A phenylalanine on a loop of RsmD, the 16S rRNA (guanine(966)-N(2))-methyltransferase from Lentisphaerota, rests against the framework and CDR2 of a nanobody. A nearby glutamate and a strand extend the site on this target.

Target sequence: MRIISGKARSIRLQAPPGSGLRPTEDRVKEALFAILGDLRDKNVLDLFAGSGALGLEALSRGAGTVFMLEKNPAHVLCMEKNLAAVRKAIGPDCGQVKIVTADAQHTSRVLSDWSGKFAVILADPPYNPPPGAFGGAALLQQPEFAAWAGTDCLLVLEHQYGEELPLFPHSPWHLLRQKRFGIRALSFLSQKNEPS

Starting nanobody: EVQLVESGGGVVQPGGSLRLSCAASGFTFDDSPMYWYRQAAGIERELIARILPNGSARYVDSVKGRFTISRDNSENTMYLQMNSLRAEDTGLYYCAKVDLPGISRGHPIWGQGTLVTVSS

Computed backbone of the complex, before any changes:
Amino acid sequence: MRIISGKARSIRLQAPPGSGLRPTEDRVKEALFAILGDLRDKNVLDLFAGSGALGLEALSRGAGTVFMLEKNPAHVLCMEKNLAAVRKAIGPDCGQVKIVTADAQHTSRVLSDWSGKFAVILADPPYNPPPGAFGGAALLQQPEFAAWAGTDCLLVLEHQYGEELPLFPHSPWHLLRQKRFGIRALSFLSQKNEPS
Amino acid sequence: EVQLVESGGGVVQPGGSLRLSCAASGFTFDDSPMYWYRQAAGIERELIARILPNGSARYVDSVKGRFTISRDNSENTMYLQMNSLRAEDTGLYYCAKVDLPGISRGHPIWGQGTLVTVSS
């Protein structure tokens, strides 16, 4: 997998050995970041960062601050190597980066000082999580995450195409767009629901 | 510029049927979830149905089994077939989408509404 665009374009990213992590396809990253548009001076959070593919793409495209959460320490080590390569390619204008070893279900607590400060939150949870593992549907049903993220945040969730997200009829999250990529989909969600 | 135009409202007796249309332009309809809302006098607008780009539909309990939402992506049009209409279904019916990121993050966009009156 590689950085698609920005100042670190074409930098190759490594995945942890035997991890079962699936890289986000180039066409998915290109479509996602085209929809996101200009990221300069924006704060971006990559919740299920894995190797850092999405967060590092945002950094390459000029995001001002990128946080990457990953609970697996081996994935964090891999992500740190990938960050070093990307930062070197971007040079002195590279935005700020923070890698946080944490479970995404604790985001509102671990990043309590950042409540309401992320313009974009990216979530690409692992396929077929183990029983009891925190995933995309659980994230959407977590009231403390919704309150912490705030109303000016765009949440992008990768999931299986056709999966019914637990939004209807009563969720703070509203589905803005859903784009299909084979058996996967990107859903774009926001909490801004009703202008008077 | 996003535009949503509802049509098909009217006066109907209880037990009757109406079919509403929502003509959409100014955005990628094929990627957009679409929504029907209604507003009775003196009440806030309420969500009644949602349809995903793939046609998957969900309904609130008060209309489930009586209303059918559908879409024609080739015509950029969404529909609401309303059967077994009741007096409490009277109101303004709006199609809606929530705007994509950029200038308007999560701003609902509404049509002008089409009036449905169910009276004997």
């Amino acid at each position: 997998m590689r950085i698609i665009s920005g100042k670190a374009r074409s930098i190759r990213l490594q995945a942890p050995p035997g991890s079962g992590l699936r890289p986000t396809e180039d066409r998915v990253k290109e479509a996602l970041f085209a929809i996101l548009g200009d990221l300069r001076d924006k704060n971006v959070l990559d919740l299920f960062a894995g190797s850092g593919a999405l967060g590092l793409e945002a950094l390459s495209r000029g995001a001002g601050t990128v946080f990457m959460l990953e609970k697996n320490p081996a994935h964090v080590l891999c992500m740190e190597k990938n960050l070093a390569a990307v930062r070197k390619a971007i040079g002195p204008d590279c935005g700020q980066v923070k890698i946080v070893t944490a479970d995404a279900q604790h985001t509102s607590r671990v990043l309590s000082d950042w409540s309401g400060k992320f313009a974009v939150i990216l979530a690409d949870p692992p396929y077929n999580p183990p029983p009891g593992a925190f995933g995309g549907a659980a994230l959407l049903q977590q009231p403390e995450f919704a309150a912490w993220a705030g109303t000016d945040c765009l949440l992008v969730l990768e999931h299986q195409y056709g999966e019914e997200l637990p939004l209807f009829p009563h969720s703070p999250w509203h589905l803005l767009r859903q784009k299909r990529f084979g058996i996967r989909a990107l859903s774009f969600l926001s909490q801004k629901n009703e202008p008077s | 510029e996003v535009q949503l135009v509802e049509s098909g409202g009217g006066v109907v007796q209880p037990g009757g049927s109406l079919r509403l249309s929502c003509a959409a332009s100014g955005f990628t309809f094929d990627d957009s979830p679409m929504y029907w809302y209604r507003q009775a006098a003196g009440i806030e607008r309420e969500l009644i149905a949602r349809i995903l780009p793939n046609g998957s539909a969900r309904y609130v309990d008060s209309v489930k089994g009586r209303f059918t939402i559908s879409r024609d992506n080739s015509e950029n049009t969404m529909y609401l077939q309303m059967n077994s209409l009741r007096a409490e279904d009277t109101g303004l019916y709006y199609c809606a989408k929530v705007d994509l990121p950029g200038i308007s993050r999560g701003h609902p966009i509404w049509g002008q509404g089409t009036l449905v009156t169910v009276s004997s």

All structures and outcomes here are model predictions rather than experimental results. Numbering is sequential along each chain, not by an antibody scheme, making those two target residues Phe168 and Glu164. Each round swaps binder residues in the reference, the best design so far.

Round 1 combines Asp31Ser and Leu100Trp. In CDR1, Asp31 forms a salt bridge with target Lys179 and a backbone hydrogen bond with Gln178; CDR3's Leu100 lies against target Leu176 and Arg177. Predicted binding is reduced, and the reference stays. No reliable pose emerges, but lost charge or added bulk could be responsible.

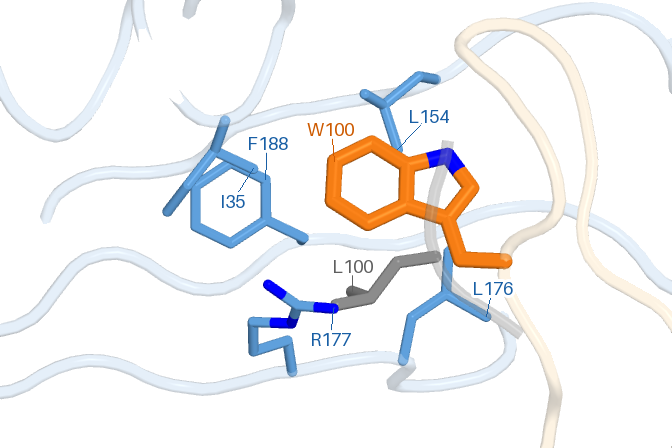
Leu100Trp near target Leu176 and Arg177, with the old side chain gray, the new one orange and target residues blue. In every panel, a dashed line is a polar contact in that particular model; some don't hold up in repeat predictions, and the text doesn't count them.

Round 2 tries Arg50His and Asn54Tyr in CDR2. Arg50 pairs with target Glu164 and leans on Phe168, while Asn54 meets target Tyr161. The modelled interaction gets weaker, so neither is kept. The placement is uncertain, though a short, mostly neutral histidine would probably lose the salt bridge.

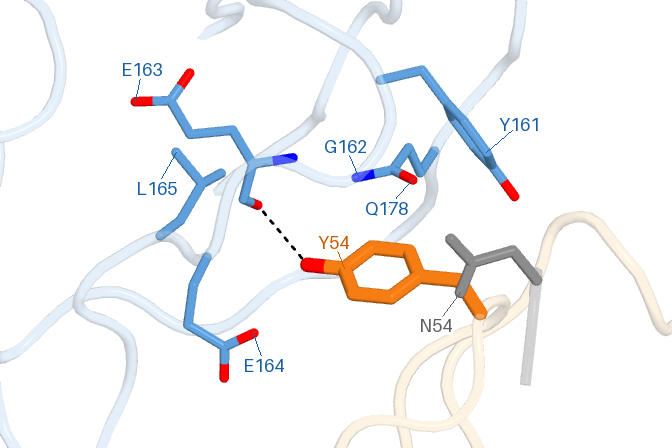
Asn54Tyr beside target Tyr161 and Glu164.

Round 3 brings Thr28Leu and Arg58Tyr. CDR1's Thr28 has no consistent partner, whereas CDR2's Arg58 contacts target Phe168 and forms a salt bridge with Glu164. The pair is dropped for reduced predicted binding. With no dependable structure, the missing positive charge is only a likely cause.

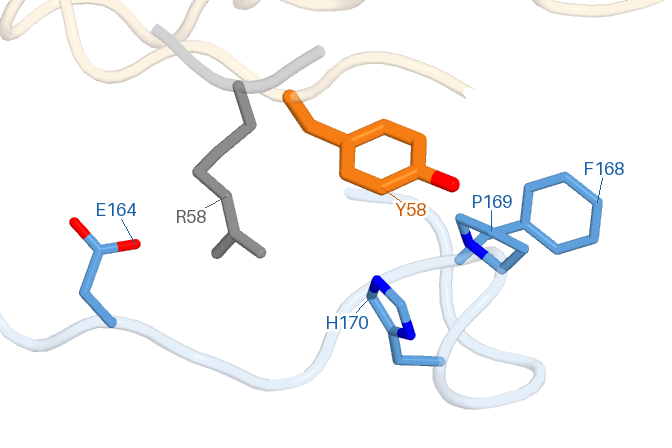
Arg58Tyr with target Glu164 and Phe168.

Round 4 makes one swap, Pro108Phe, where the CDR3 proline touches target Asn193. Predicted binding is improved, and this becomes the reference. Phe108 lies against target His174 and Lys192, suggesting that its larger ring reaches the histidine ring and the lysine's hydrocarbon stem.

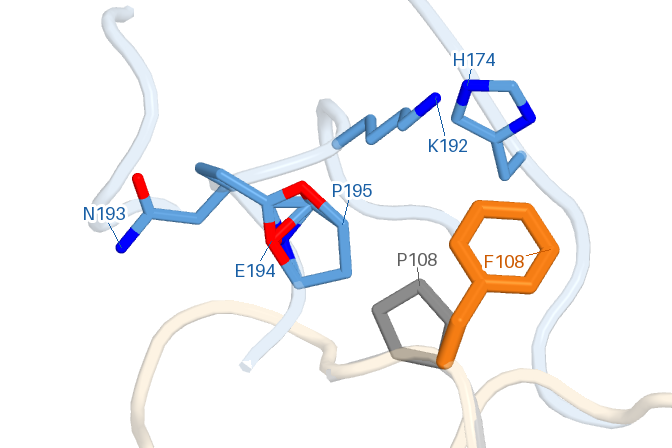
Pro108Phe among target His174, Lys192 and Asn193.

Round 5 pairs Asp31Gly with Ser32Ala. Asp31 engages target Arg177, Gln178 and Lys179, and Ser32 grazes target Leu176. The modelled interaction gets much weaker, and the reference holds. The variant has no settled pose; glycine may both forfeit the salt bridge and loosen CDR1.

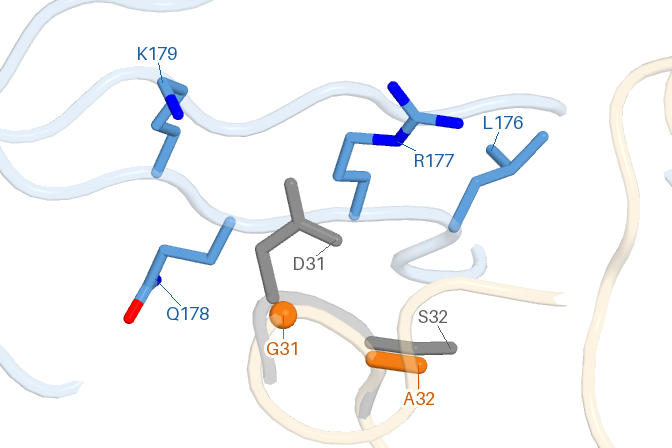
Asp31Gly and Ser32Ala along target Leu176 to Lys179.

Round 6 tests Ile103Leu and Arg105Ser in CDR3. Ile103 sits against target Leu36, Ala119 and Val120, and Arg105 forms a salt bridge with target Asp152. Predicted binding is essentially unchanged, so the reference remains. Leu103 trades target Ala119 for Lys42, and Ser105 still touches Asp152. That salt bridge seems dispensable, unless the swaps offset each other.

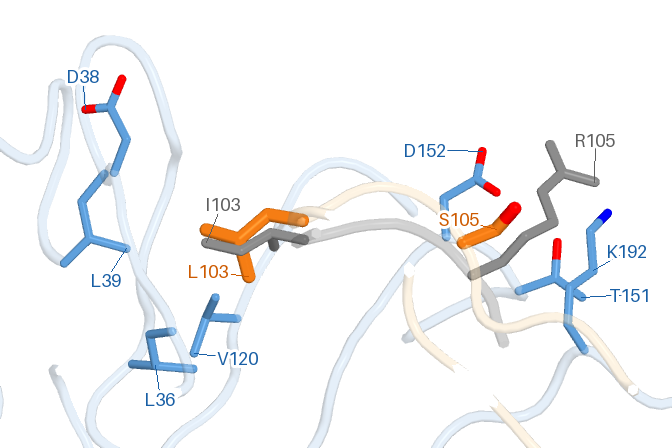
Ile103Leu and Arg105Ser near target Leu36, Val120 and Asp152.

Round 7 introduces Ile103Val and Gly106Ala. Ile103 occupies the same nonpolar patch, while Gly106 skims target Leu176, Ser190 and Asn193. Predicted binding is sharply reduced, and both are discarded. No trustworthy pose shows why: valine may reach too little, or alanine may crowd the loop.

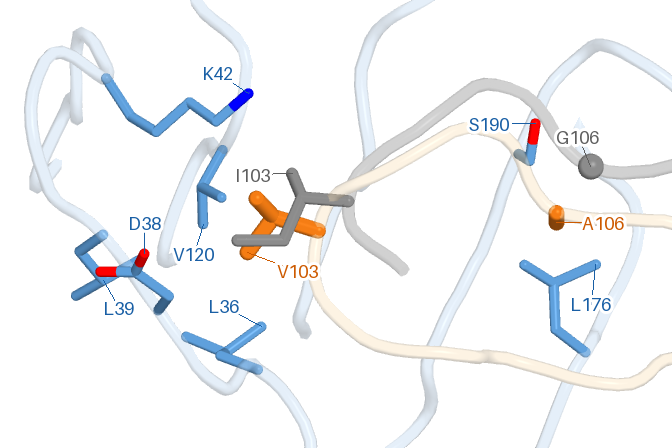
Ile103Val and Gly106Ala with target Leu36, Val120 and Ser190.

Round 8 applies Asp31His and Arg58Asn to the salt-bridge partners of target Lys179 and Glu164. The reference stays, as the modelled interaction gets far weaker. The new contacts are unresolved, but removing complementary charges from two loops is a plausible cause.

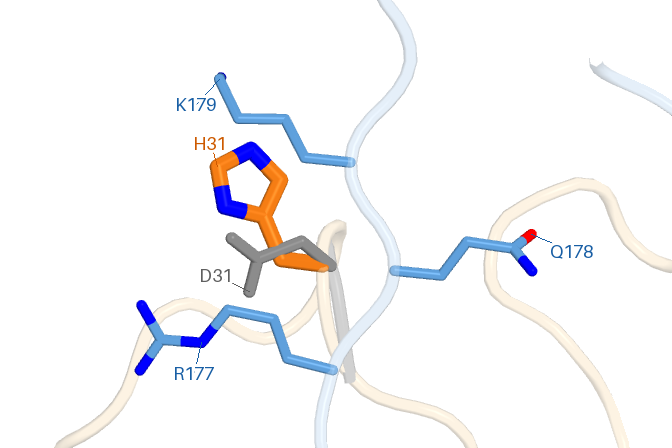
Asp31His beside target Arg177, Gln178 and Lys179.

Round 9 is Leu52Arg alone, at a CDR2 position that only brushes target Leu175 and Gln178. Predicted binding is greatly reduced, and the swap is dropped. The variant cannot be placed reliably, and such light contacts do not explain the loss. Perhaps leucine supports the loop, or a long, charged side chain fits poorly here.

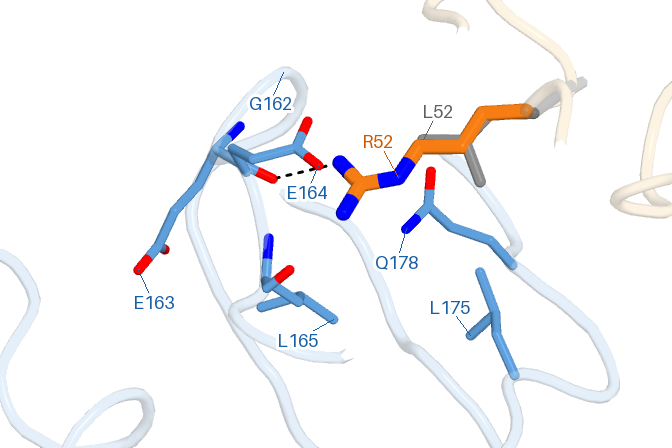
Leu52Arg near target Glu164, Leu175 and Gln178.

Round 10 makes Leu100Pro, replacing a side chain that rests on target Leu154 and Leu176. The modelled interaction holds about level, and the reference is retained. Pro100 only grazes target Leu176 and Arg177, and binder Ile103 leaves target Leu36, so the lost packing apparently contributes little.

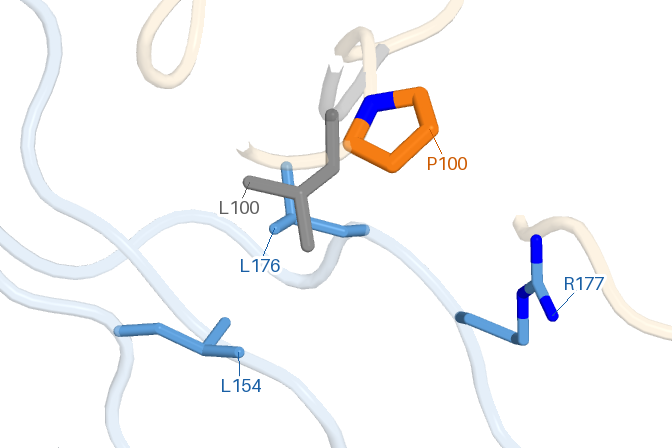
Leu100Pro with target Leu154, Leu176 and Arg177.

Round 11 couples Ser56Arg with Arg58Ser. Ser56 lightly touches target Glu164, the partner of binder Arg58. Predicted binding is reduced, and neither carries forward. Arg56 hydrogen-bonds to the backbone of target Gly162, while Ser58 keeps target Phe168 but loses Glu164. A nearby arginine seemingly cannot stand in for the original salt bridge.

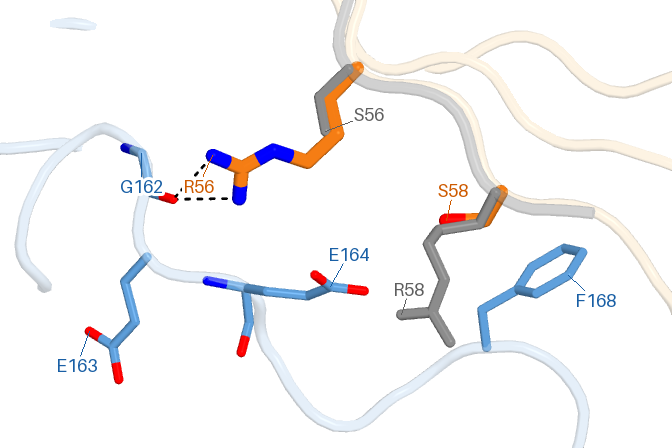
Ser56Arg and Arg58Ser near target Gly162, Glu164 and Phe168.

Round 12 joins Leu52Ser to Arg105Ser. Leu52 skirts target Leu175 and Gln178; Arg105 meets target Thr151 and Asp152. The modelled interaction gets much weaker, leaving the reference in place. No clear pose results, but Arg105Ser is tolerated in round 6, so suspicion falls on losing Leu52.

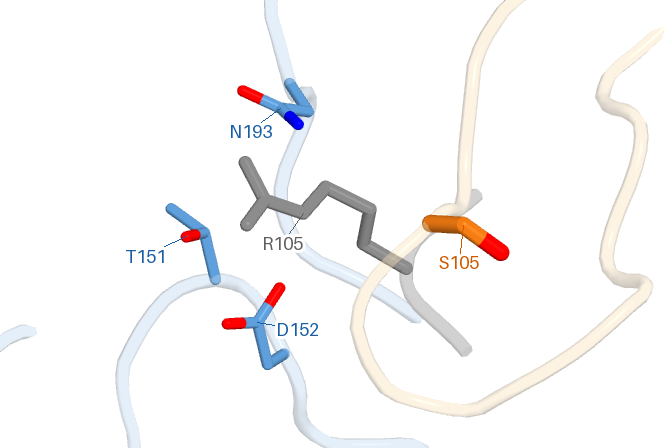
Arg105Ser near target Thr151 and Asp152, with the variant laid onto the earlier design's pose.

Round 13 tries Ser32Glu and Phe108His. Ser32 has slight contact with target Leu176, and Phe108 lies on target His174 and Lys192. Both are set aside, with predicted binding strongly reduced. The geometry is uncertain; a more polar ring might pack less well, or glutamate might sit badly beside the target leucine.

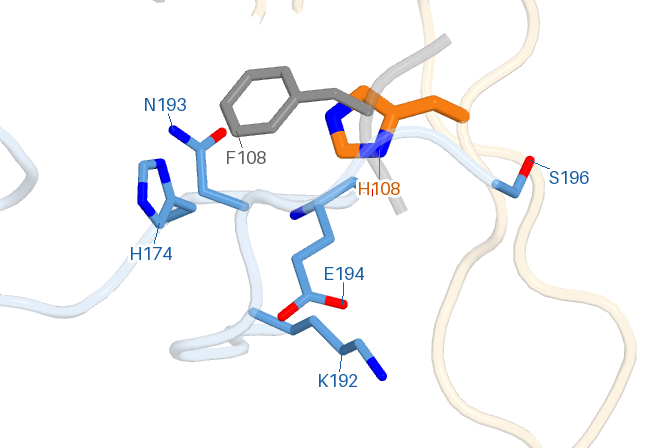
Phe108His beside target His174 and Lys192.

Round 14 combines Pro33Val and Asp99Glu. CDR1's Pro33 lies along target Leu175, Leu176 and Arg177, and CDR3's Asp99 brushes Leu176. The modelled interaction gets much stronger, giving a new reference. Val33 keeps the packing and adds a backbone hydrogen bond to target Leu176, while Glu99 makes only glancing contacts. Binder Pro101 gains target Leu154, and binder Ile103 leaves its patch. Valine supplies the backbone NH that proline lacks, a likely reason for the gain, although neither swap is tested alone.

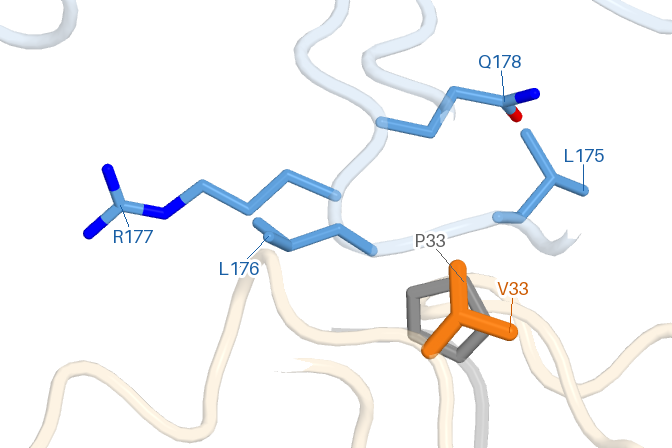
Pro33Val along target Leu175, Leu176 and Arg177.

Round 15 brings Thr28Asp and Pro101Ile. Thr28 now grazes target Arg177, and CDR3's Pro101 sits against target Asp152, Cys153, Leu154 and Ser190. Predicted binding is improved, and both join the reference. Neither new residue holds a steady contact, and binder Asp31 loses a salt bridge to target Arg177. However, binder Ile103 and Ser104 gain target Ala119, and Ser104 hydrogen-bonds to Asp152, so the benefit may come indirectly from CDR3 resettling.

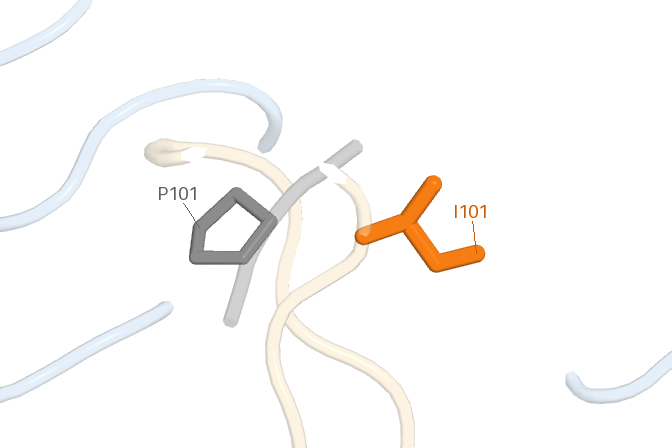
Pro101Ile, with the old binder laid onto the new pose and no target residue close enough to draw.

Round 16 tests Ser104Glu and Arg105Gly. Ser104 hydrogen-bonds to target Asp152 and the Cys153 backbone; Arg105 touches target Asn193 and bonds to Asp152 through its own backbone. The modelled interaction gets weaker, so the reference stands. Glu104 pairs with target Lys42 instead, and Gly105 makes only faint contacts. The new salt bridge apparently fails to repay the lost hydrogen bonds.

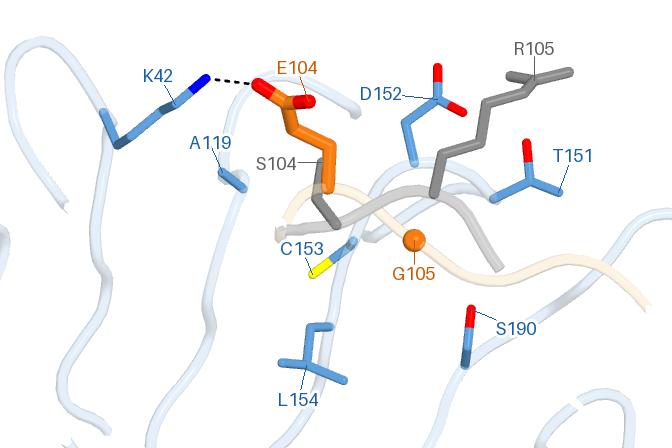
Ser104Glu and Arg105Gly among target Lys42, Asp152 and Cys153.

Round 17 pairs Arg58Lys with Ser104Asp, at residues bonded to target Glu164 and Asp152 respectively. Predicted binding is reduced, and neither is kept. Lys58 still touches Glu164 but without the salt bridge, and Asp104 loses the hydrogen bond to Asp152, as does binder Arg105. Binder Ile103 and Phe108 also shed some packing. Lysine's shorter reach or repulsion between the aspartates could be responsible.

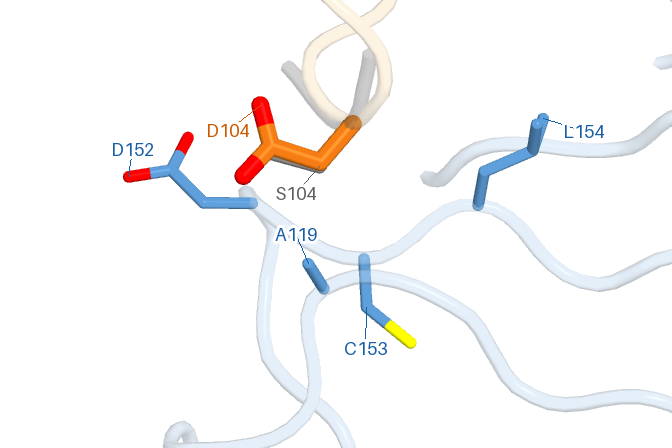
Ser104Asp beside target Ala119, Asp152 and Cys153.

The best design is the round 15 reference, carrying Thr28Asp, Pro33Val, Asp99Glu, Pro101Ile and Pro108Phe. Its predicted binding is greatly improved over the start, and its interface is modelled with confidence.

Final nanobody: EVQLVESGGGVVQPGGSLRLSCAASGFDFDDSVMYWYRQAAGIERELIARILPNGSARYVDSVKGRFTISRDNSENTMYLQMNSLRAEDTGLYYCAKVELIGISRGHFIWGQGTLVTVSS

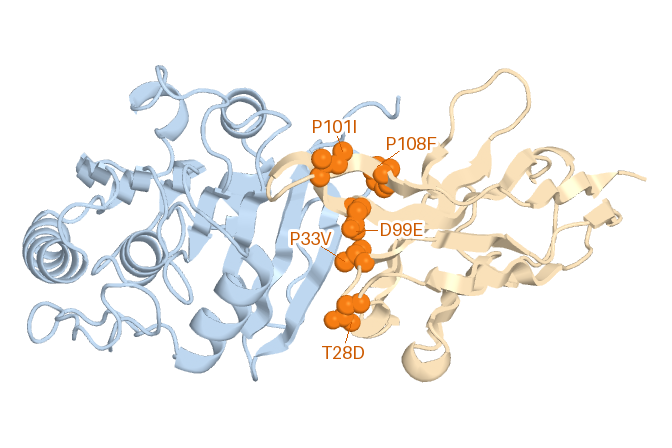
The final complex, with the target pale blue, the binder pale orange and side chains that differ from the start as orange spheres.

The predictions favor a binder that hydrogen-bonds along the target strand from Leu175 to Lys179, using an acidic Asp31, Tyr35 and a nonpolar residue with a free backbone NH at 33. At target Glu164 and Phe168, they favor arginines at binder positions 50 and 58, with framework Leu47 and Val60 against the ring. In CDR3, they favor a nonpolar aromatic at 108, a small, neutral hydrogen-bonding residue at 104, and possibly glycine at 106, whose backbone bonds to target Ser190 and Asn193. Binder positions 100 and 105 look more tolerant.

The predictions disfavor an arginine or serine in place of binder Leu52, removing the charges at 31, 50 or 58, and an acid at 104 beside target Asp152. Most of these preferences rest on paired swaps; the gain from Pro108Phe and the loss from Leu52Arg are the ones seen in isolation.